User: The target is acyl carrier protein from Actinomycetes.

Target sequence: MTGKSIGHDREELIRQRVADIWREVLTVSGDQPDATFFELSGDSVAAVRIVSRIEEDLDVLIDVGDIFEDDPTLASLTDSVLHRTTSPAHG

Starting minibinder sequence: PFEHLSRRERRRLRREFIKDLKYIKRQEPRYLRRHRRRLAKEKDPRERRRLIRNKIQFKRDKAELKRAIKEL

Predicted structure:
């Protein structure tokens, strides 16, 4: 079992952390799984907090424009973060 | 709009807003470069207007944050 689920564990950590950041920044108090950033009253400060905390906690760079202009859901933001962590190693 | 907060609460909120402003200053150049590139390539008038409105909103939100810091 050692090392077998490392990719799965990393993915689950990312899903959990992004959800926590999303809920804390947007003050989600309930089950709103399909709401978009703007539907949850997101503004520029919220978008900047989200991308900055994702960078700090997960070492993944997300452009503020990916949030503020694309108006993601939690699921689509999470997918963006996951795709960025699967970038191939240089070389 | 901060009249209901104690002096201690206002100081804490001001520090948090200053941190937010630092984040905005770090992220804004990235956002503006991306915005310029997207607007240069976008031909659909509705999408162009949306992109312009989003930039205006971003600038307005930054200004409102600065004003809030001064009021705290």
């Amino acid at each position: 079992m050692t090392g077998k689920s490392i990719g799965h564990d990393r993915e689950e950590l990312i899903r959990q952390r992004v959800a926590d950041i999303w809920r804390e920044v947007l003050t989600v108090s309930g089950d709103q799984p399909d709401a978009t950033f703007f539907e949850l009253s997101g503004d520029s400060v919220a978008a900047v907090r989200i991308v900055s905390r994702i960078e700090e906690d997960l070492d993944v760079l997300i452009d503020v424009g990916d949030i503020f202009e694309d108006d993601p859901t939690l699921a689509s933001l999470t997918d963006s973060v996951l795709h960025r962590t699967t970038s191939p190693a240089h070389g | 709009p901060f009249e209901h907060l104690s002096r201690r609460e206002r100081r804490r909120l001001r520090r948090e807003f200053i941190k937010d402003l630092k984040y905005i200053k770090r992220q804004e150049p990235r956002y503006l470069r991306r915005h310029r590139r997207r607007l240069a390539k976008e031909k659909d008038p509705r999408e162009r207007r949306r992109l312009i409105r989003n930039k205006i909103q971003f600038k307005r939100d930054k200004a409102e944050l600065k004003r809030a810091i001064k009021e705290l």

The structures and binding effects here are computed rather than measured, so they may be mistaken.

In the binder's first helix, D20 lies against target V45 and forms a salt bridge with target R49, while R38 pairs with target E69 and D70. Before I order D20H/R38L, does it hurt binding?

Advisor: Yes, predicted binding suffers badly, and the mutant has no reliable placement on the target. Both mutations remove a charge complementary to the target, which may explain the loss, though either could be responsible. The parent sequence stays.

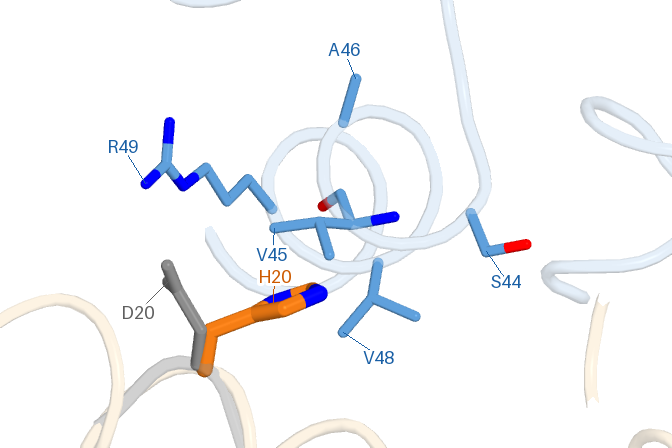
D20H near target V45 and R49, overlaid on the parent's pose, with the old side chain gray, the new one orange and target residues blue. Throughout, dashed lines are the polar contacts of just the one model drawn; the text follows the consensus of the predictions, so the two can differ.

User: Binder F17 grazes target R49, and F58, in the second helix, rests on target S44 and F68. How does F17L/F58Q stack up against the parent sequence?

Advisor: Far behind it in the predictions, with no convincing bound arrangement. Polar glutamine is probably a poor substitute for a ring beside target F68, although F17L may also contribute.

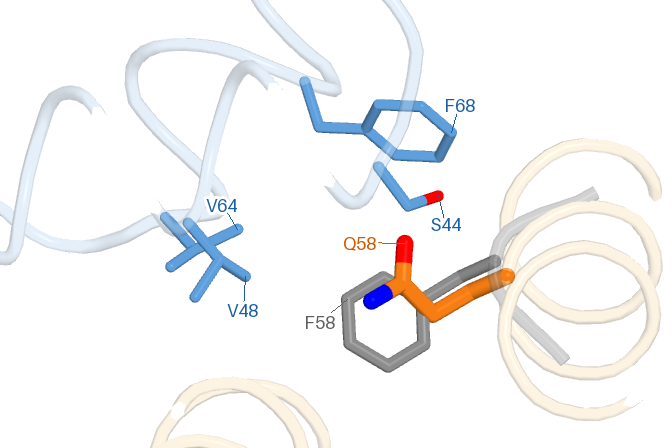
F58Q, overlaid on the parent's pose, near target S44 and F68.

User: Binder I24 sits against target V48. Evaluate the effect of I24M/F58W on affinity.

Advisor: Predicted affinity increases, and this becomes the parent sequence. M24 still meets target V48, while W58 keeps target S44 and F68 and adds V48 and V64. The larger ring plausibly covers more of this hydrophobic patch, but its effect isn't separated from the methionine's.

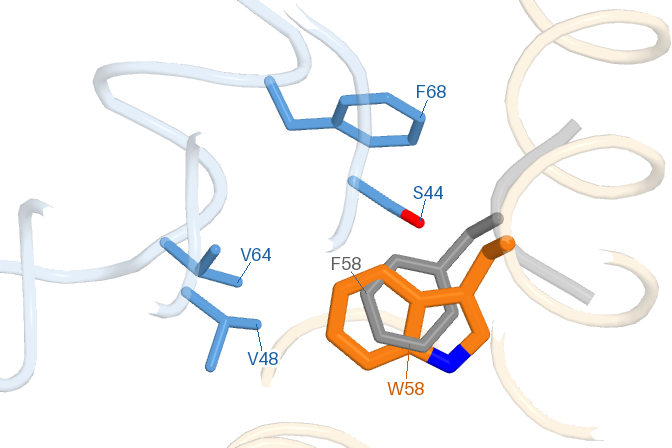
F58W with target S44, V48, V64 and F68.

User: Binder Y31 lies against target V64, F68 and E69, hydrogen bonding to E69. Would F17L/Y31P hurt binding?

Advisor: Yes, modelled binding is much weaker. L17 still brushes target R49, but P31 retains only target V64, and binder W58 loses target F68. Proline removes the aromatic ring and can distort a helix, making it the likelier cause, though F17L has now appeared in both this loss and an earlier one.

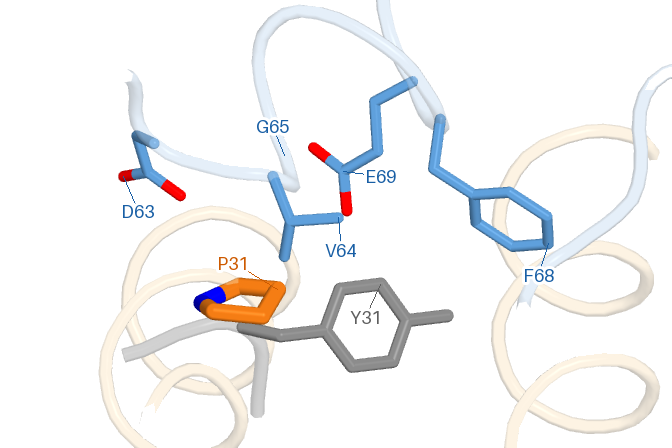
Y31P near target V64, F68 and E69.

User: In the second helix, binder R50 hydrogen bonds to the backbone of target E69, and binder L51 leans on that same residue. How does R50Q/L51H compare?

Advisor: Roughly level in the predictions, so the parent sequence stays. Q50 makes no lasting contact, while binder H51 and N54 hydrogen bond to target E69, and binder R38 loses its salt bridge there. The glutamate seems able to swap partners at little cost.

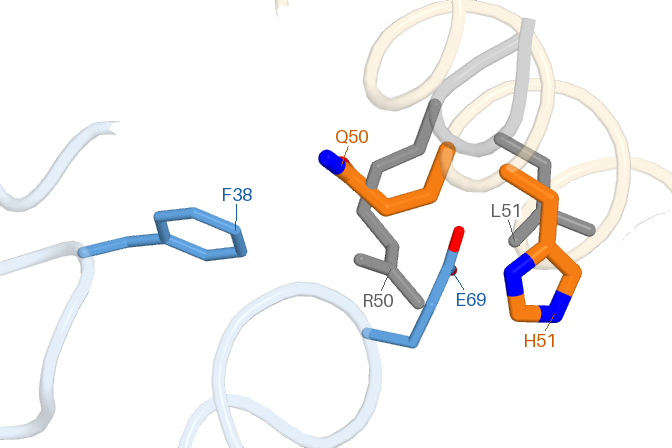
R50Q/L51H with target F38 and E69.

User: Binder D20 still pairs with target R49, and binder R38 with target E69 and D70. What does D20E/R38Y do to affinity?

Advisor: Predicted affinity drops sharply, and the binder's position becomes uncertain. Glutamate preserves the charge at 20, so that charge alone is not enough. Its extra length may fit poorly beside target V45, or the tyrosine at 38 may be unsuitable.

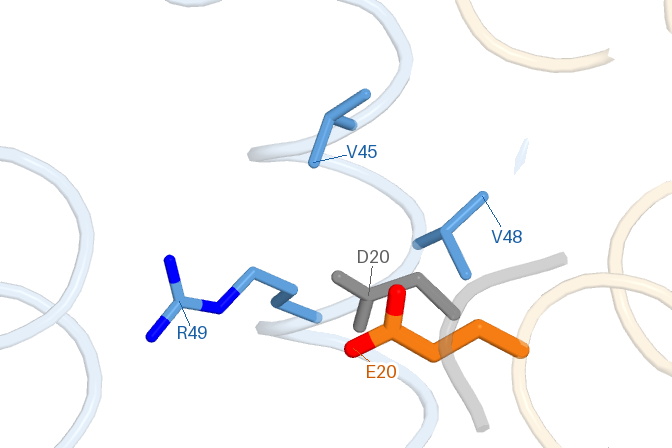
D20E near target V45, V48 and R49.

User: Binder H35 only skims target E69, and binder N54 rests on target F68, hydrogen bonding to its backbone. Does H35N/N54L cost any binding?

Advisor: No, it is predicted to help, and both mutations join the parent sequence. N35 hydrogen bonds to target E69, and L54 nestles against target F38, F68 and E69. Leucine suits those aromatic neighbors and asparagine can donate to a carboxylate, so either or both could supply the gain.

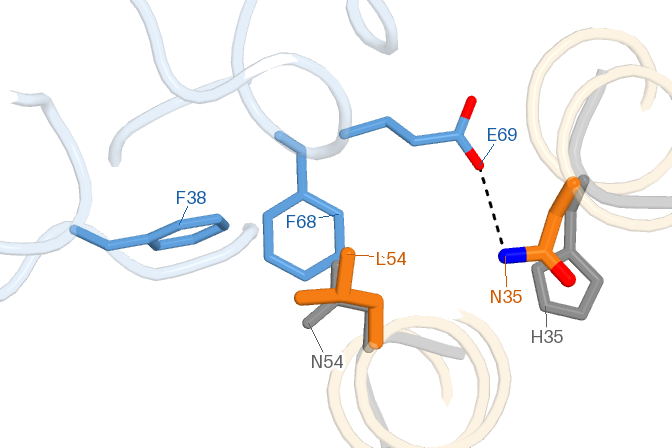
H35N/N54L with target F38, F68 and E69.

User: In the first helix, binder Y23 covers target V48 and S52, and binder Q27 touches target V64. Where does Y23D/Q27L stand against the parent sequence?

Advisor: Ahead of it in the predictions, so both mutations are carried forward. L27 contacts target V48, V51 and V64, while D23 hydrogen bonds to target S52 but sits near the like-charged target E56. Leucine among valines is an appealing explanation, though it isn't tested alone.

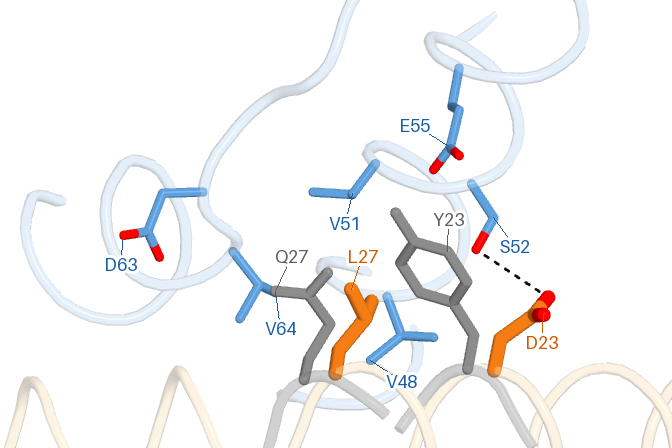
Y23D/Q27L with target V48, V51, S52 and V64.

User: Binder D20 meets target V45 and R49, and binder D23 bonds to target S52. Evaluate D20Y/D23Y.

Advisor: Computed affinity falls steeply. Y20 replaces the salt bridge to target R49 with a hydrogen bond, and Y23 regains target V48 and bonds to E56. Meanwhile binder L27 loses target V51 and V64, and binder Y31 loses target E69. The bulky rings may displace the helix; since earlier parents accommodated Y23, Y20 is the stronger suspect.

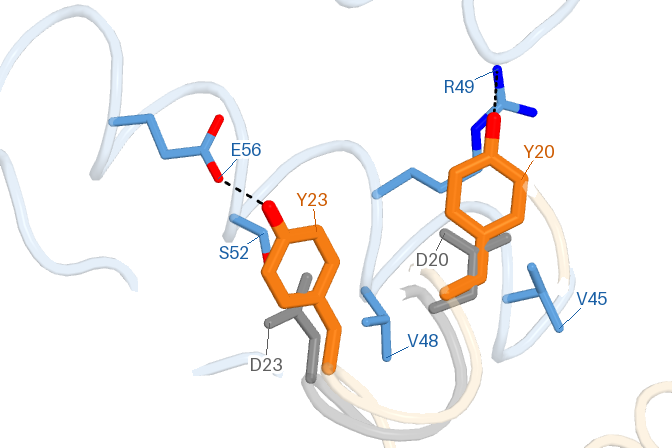
D20Y/D23Y with target V45, R49, S52 and E56.

User: Binder R50 and L51 both still contact target E69. Before I order R50H/L51M, does it hurt binding?

Advisor: No, it is predicted to be essentially neutral, and the parent sequence stays. H50 gives up the backbone hydrogen bond and just grazes target F38, while M51 takes over leucine's contact with target E69. Both positions appear permissive.

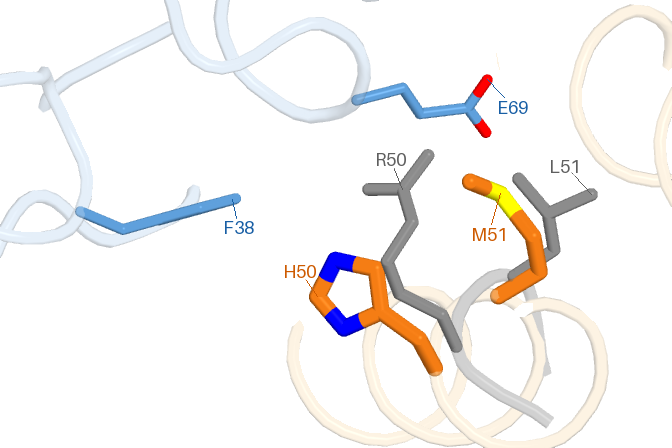
R50H/L51M with target F38 and E69.

User: Binder D23 bonds to target S52 near E56, and binder R50 to the backbone of target E69. How does D23E/R50H stack up?

Advisor: About even in the predictions, so it isn't kept. E23 preserves the hydrogen bond and also lies against target S52, while H50 again only brushes target F38. Either acid seems able to reach the serine, and the arginine's bond again looks dispensable.

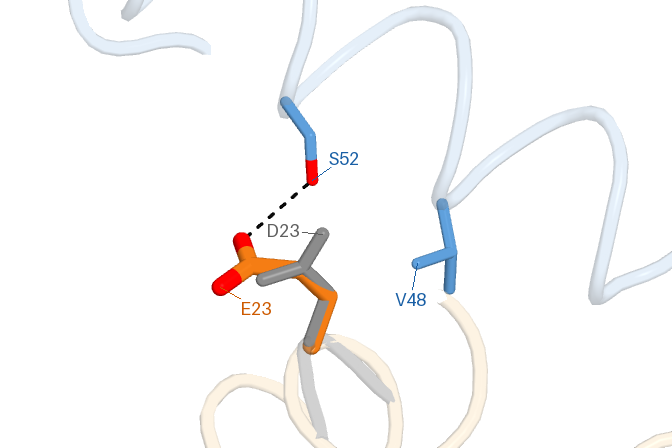
D23E near target V48 and S52.

User: Binder R30 forms a salt bridge with target D63, and binder Y31 rests on target V64, F68 and E69. How does R30Q/Y31R affect affinity?

Advisor: Predicted affinity decreases greatly, and no dependable complex emerges. The mutant loses a charge pair and puts a charged group where a ring covered hydrophobic surface. Together with the proline result, this suggests that Y31 matters, although neither mutant isolates it.

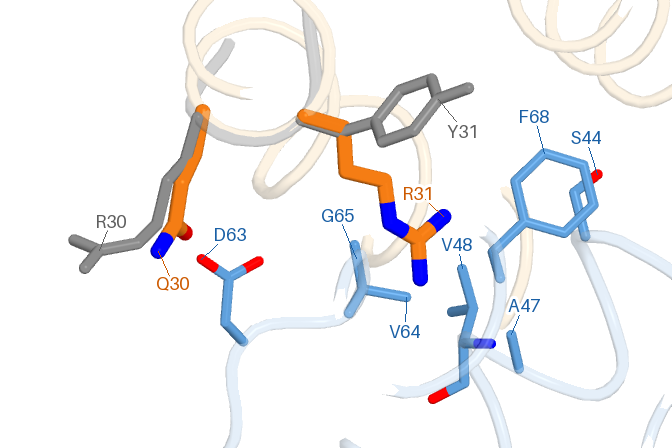
R30Q/Y31R, overlaid on the parent's pose, near target D63, V64 and F68.

User: Binder F17 scarcely reaches target R49, while binder W58 spans target S44, V48, V64 and F68. Would F17Y/W58F weaken binding?

Advisor: No, modelled binding is about the same, and the parent sequence stays. Y17 remains marginal, and F58 keeps only target S44 and V48. Binder Y31 gains contact with target G65 and a hydrogen bond to E69, perhaps compensating. Tryptophan therefore seems optional here, with a smaller aromatic ring sufficient.

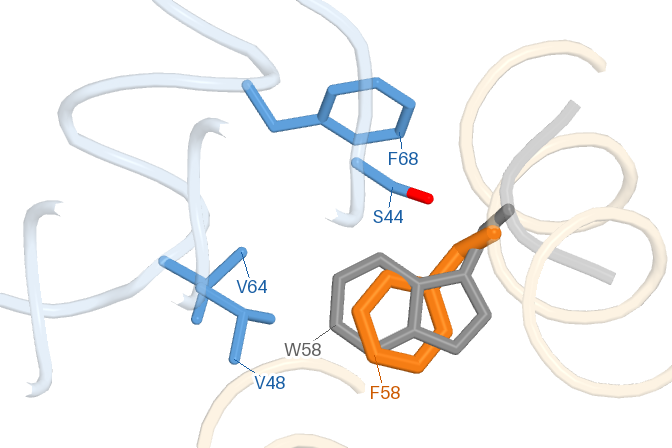
W58F with target S44, V48, V64 and F68.

User: Binder K19 pairs with target E56. Binder D61, in the second helix, hydrogen bonds to the side chain and backbone of target S44, close to target D43. How does K19H/D61H compare?

Advisor: Far behind in the predictions, with no trustworthy binding arrangement. Histidine would relieve repulsion from target D43, but it probably cannot reproduce the carboxylate's hold on S44. Losing the lysine's salt bridge could matter too.

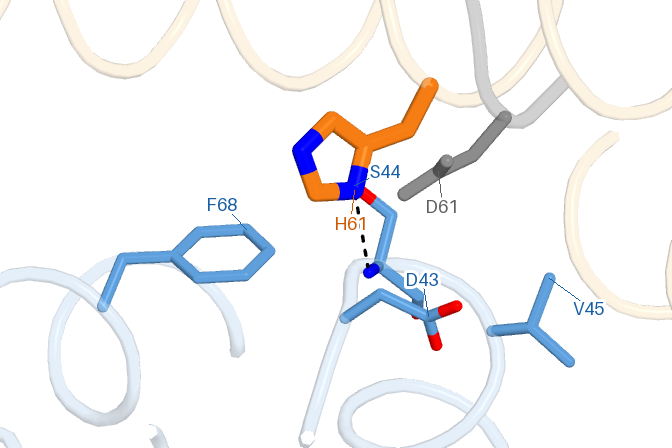
D61H near target D43, S44 and V45.

User: Binder D20 contacts target V45 and R49, and binder L54 contacts target F38, F68 and E69. Evaluate D20N/L54F.

Advisor: There is no discernible effect on predicted affinity, so the parent sequence stays. F54 keeps leucine's partners. N20 retains its packing without the salt bridge, and binder E16 pairs with target R49 instead. Histidine, glutamate and tyrosine at 20 all accompanied large losses, so small size may matter more than charge, at least when a neighbor can supply it.

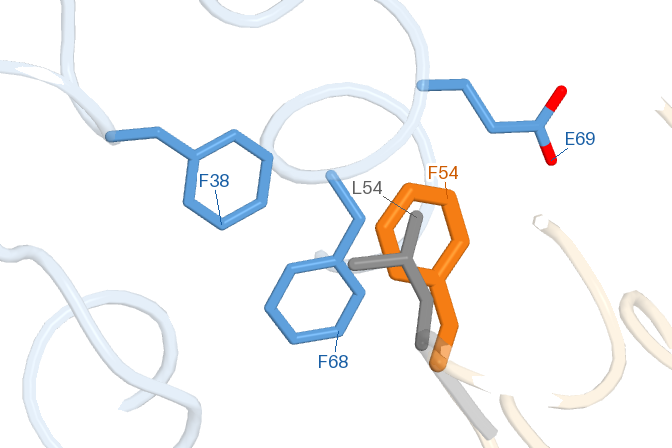
L54F with target F38, F68 and E69.

User: Binder R38 pairs with target E69 and D70, beside the patch that binder L54 covers. Is R38F/L54Q bad for binding?

Advisor: No, it comes out essentially neutral in the predictions and isn't adopted. Binder F38 lies against target E69, Q54 retains only target F68, and binder R50 picks up a salt bridge to target E69. Neither original side chain seems indispensable, which points further toward position 20 in the earlier losses involving R38.

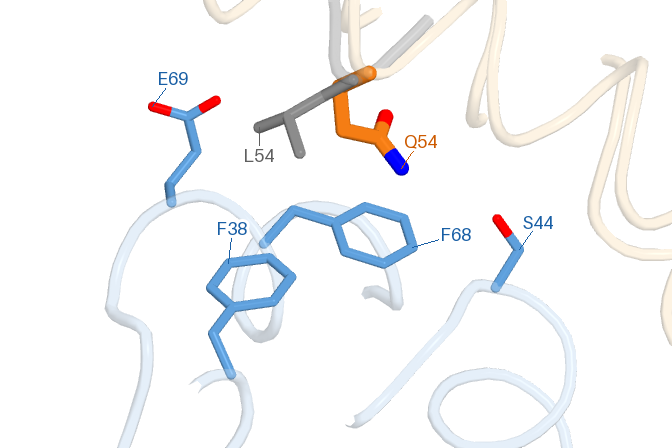
L54Q near target F38, F68 and E69.

User: Binder R34 forms salt bridges with target D63, D66, E69 and D70 and bonds to the backbone of G65. Binder D61 holds target S44. How does R34Q/D61E stack up?

Advisor: Roughly level in the predictions, leaving the parent sequence unchanged. Q34 keeps the bond to target G65 and hydrogen bonds to D66, while E61 preserves the bonds to target S44. Retaining those hydrogen bonds may be enough, with binder R38 and R30 still offering positive charge nearby.

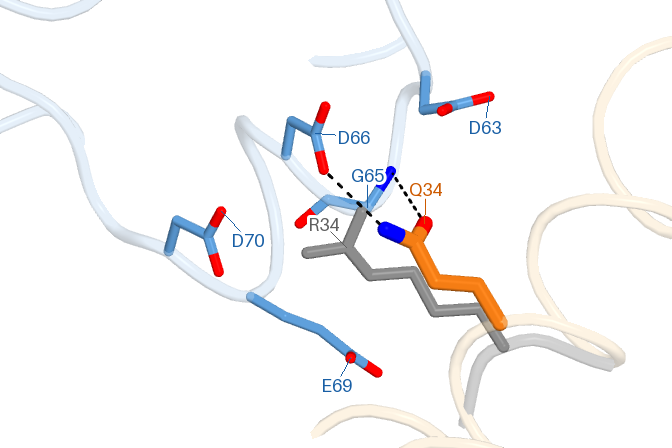
R34Q with target D63, G65, D66, E69 and D70.

User: Binder M24 touches target V48, and binder Q57 touches target F68. What is the effect of M24H/Q57M on affinity?

Advisor: Predicted affinity is about unchanged, so it isn't kept. H24 hydrogen bonds to target S44 and contacts V45 and V48, while M57 reaches target D43, S44 and F68. Binder L27 loses target V51 and V64, however, so the gains and losses may cancel.

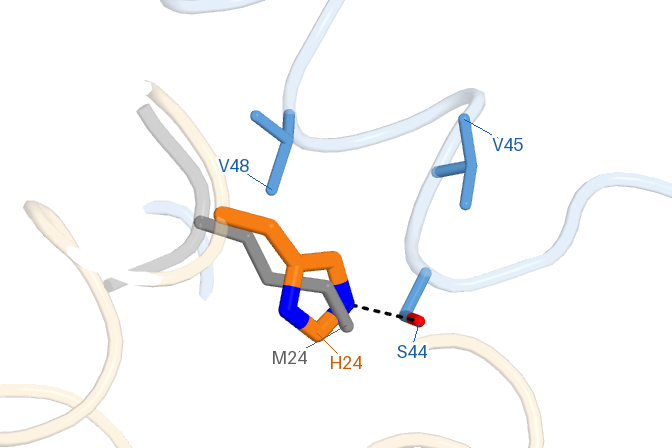
M24H with target S44, V45 and V48.

User: Which design is best overall, and what does this target want?

Advisor: The best carries Y23D/I24M/Q27L/H35N/N54L/F58W and is predicted to bind far better than the start, with a confidently modelled interface.

Final sequence: PFEHLSRRERRRLRREFIKDLKDMKRLEPRYLRRNRRRLAKEKDPRERRRLIRLKIQWKRDKAELKRAIKEL

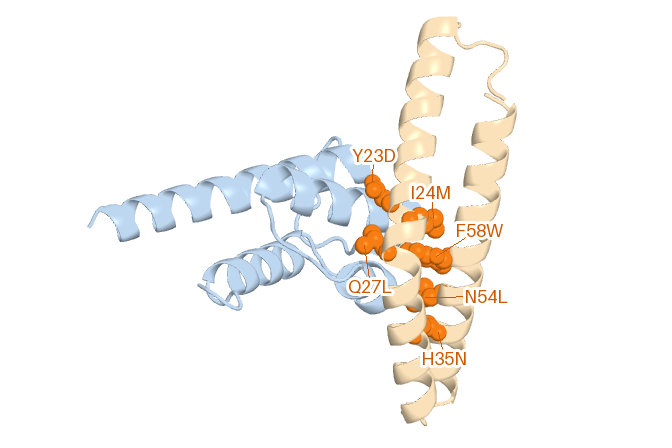
The final complex, with the target pale blue, the binder pale orange and side chains changed from the start as orange spheres.

The predictions favor hydrophobic coverage of target F38, V48, V51, V64 and F68. On the binder, that means tyrosine at 31, an aromatic ring at 58, leucine at 27 and leucine or phenylalanine at 54, though glutamine is tolerated there.

Around that patch, they favor a small aspartate or asparagine at binder position 20 facing target R49, an acid at 61 for target S44, and hydrogen bond donors at 34 and 35 toward target G65 and E69. Binder K19 and R30 complement target E56 and D63 and are prudent to keep. Positions 24, 38, 50, 51 and 57 accept some variety.

Because the mutations come in pairs, the cautions are inferences: the predictions argue against larger residues at binder position 20, proline or arginine at 31, glutamine at 58, histidine at 61, and possibly leucine at 17 or histidine at 19.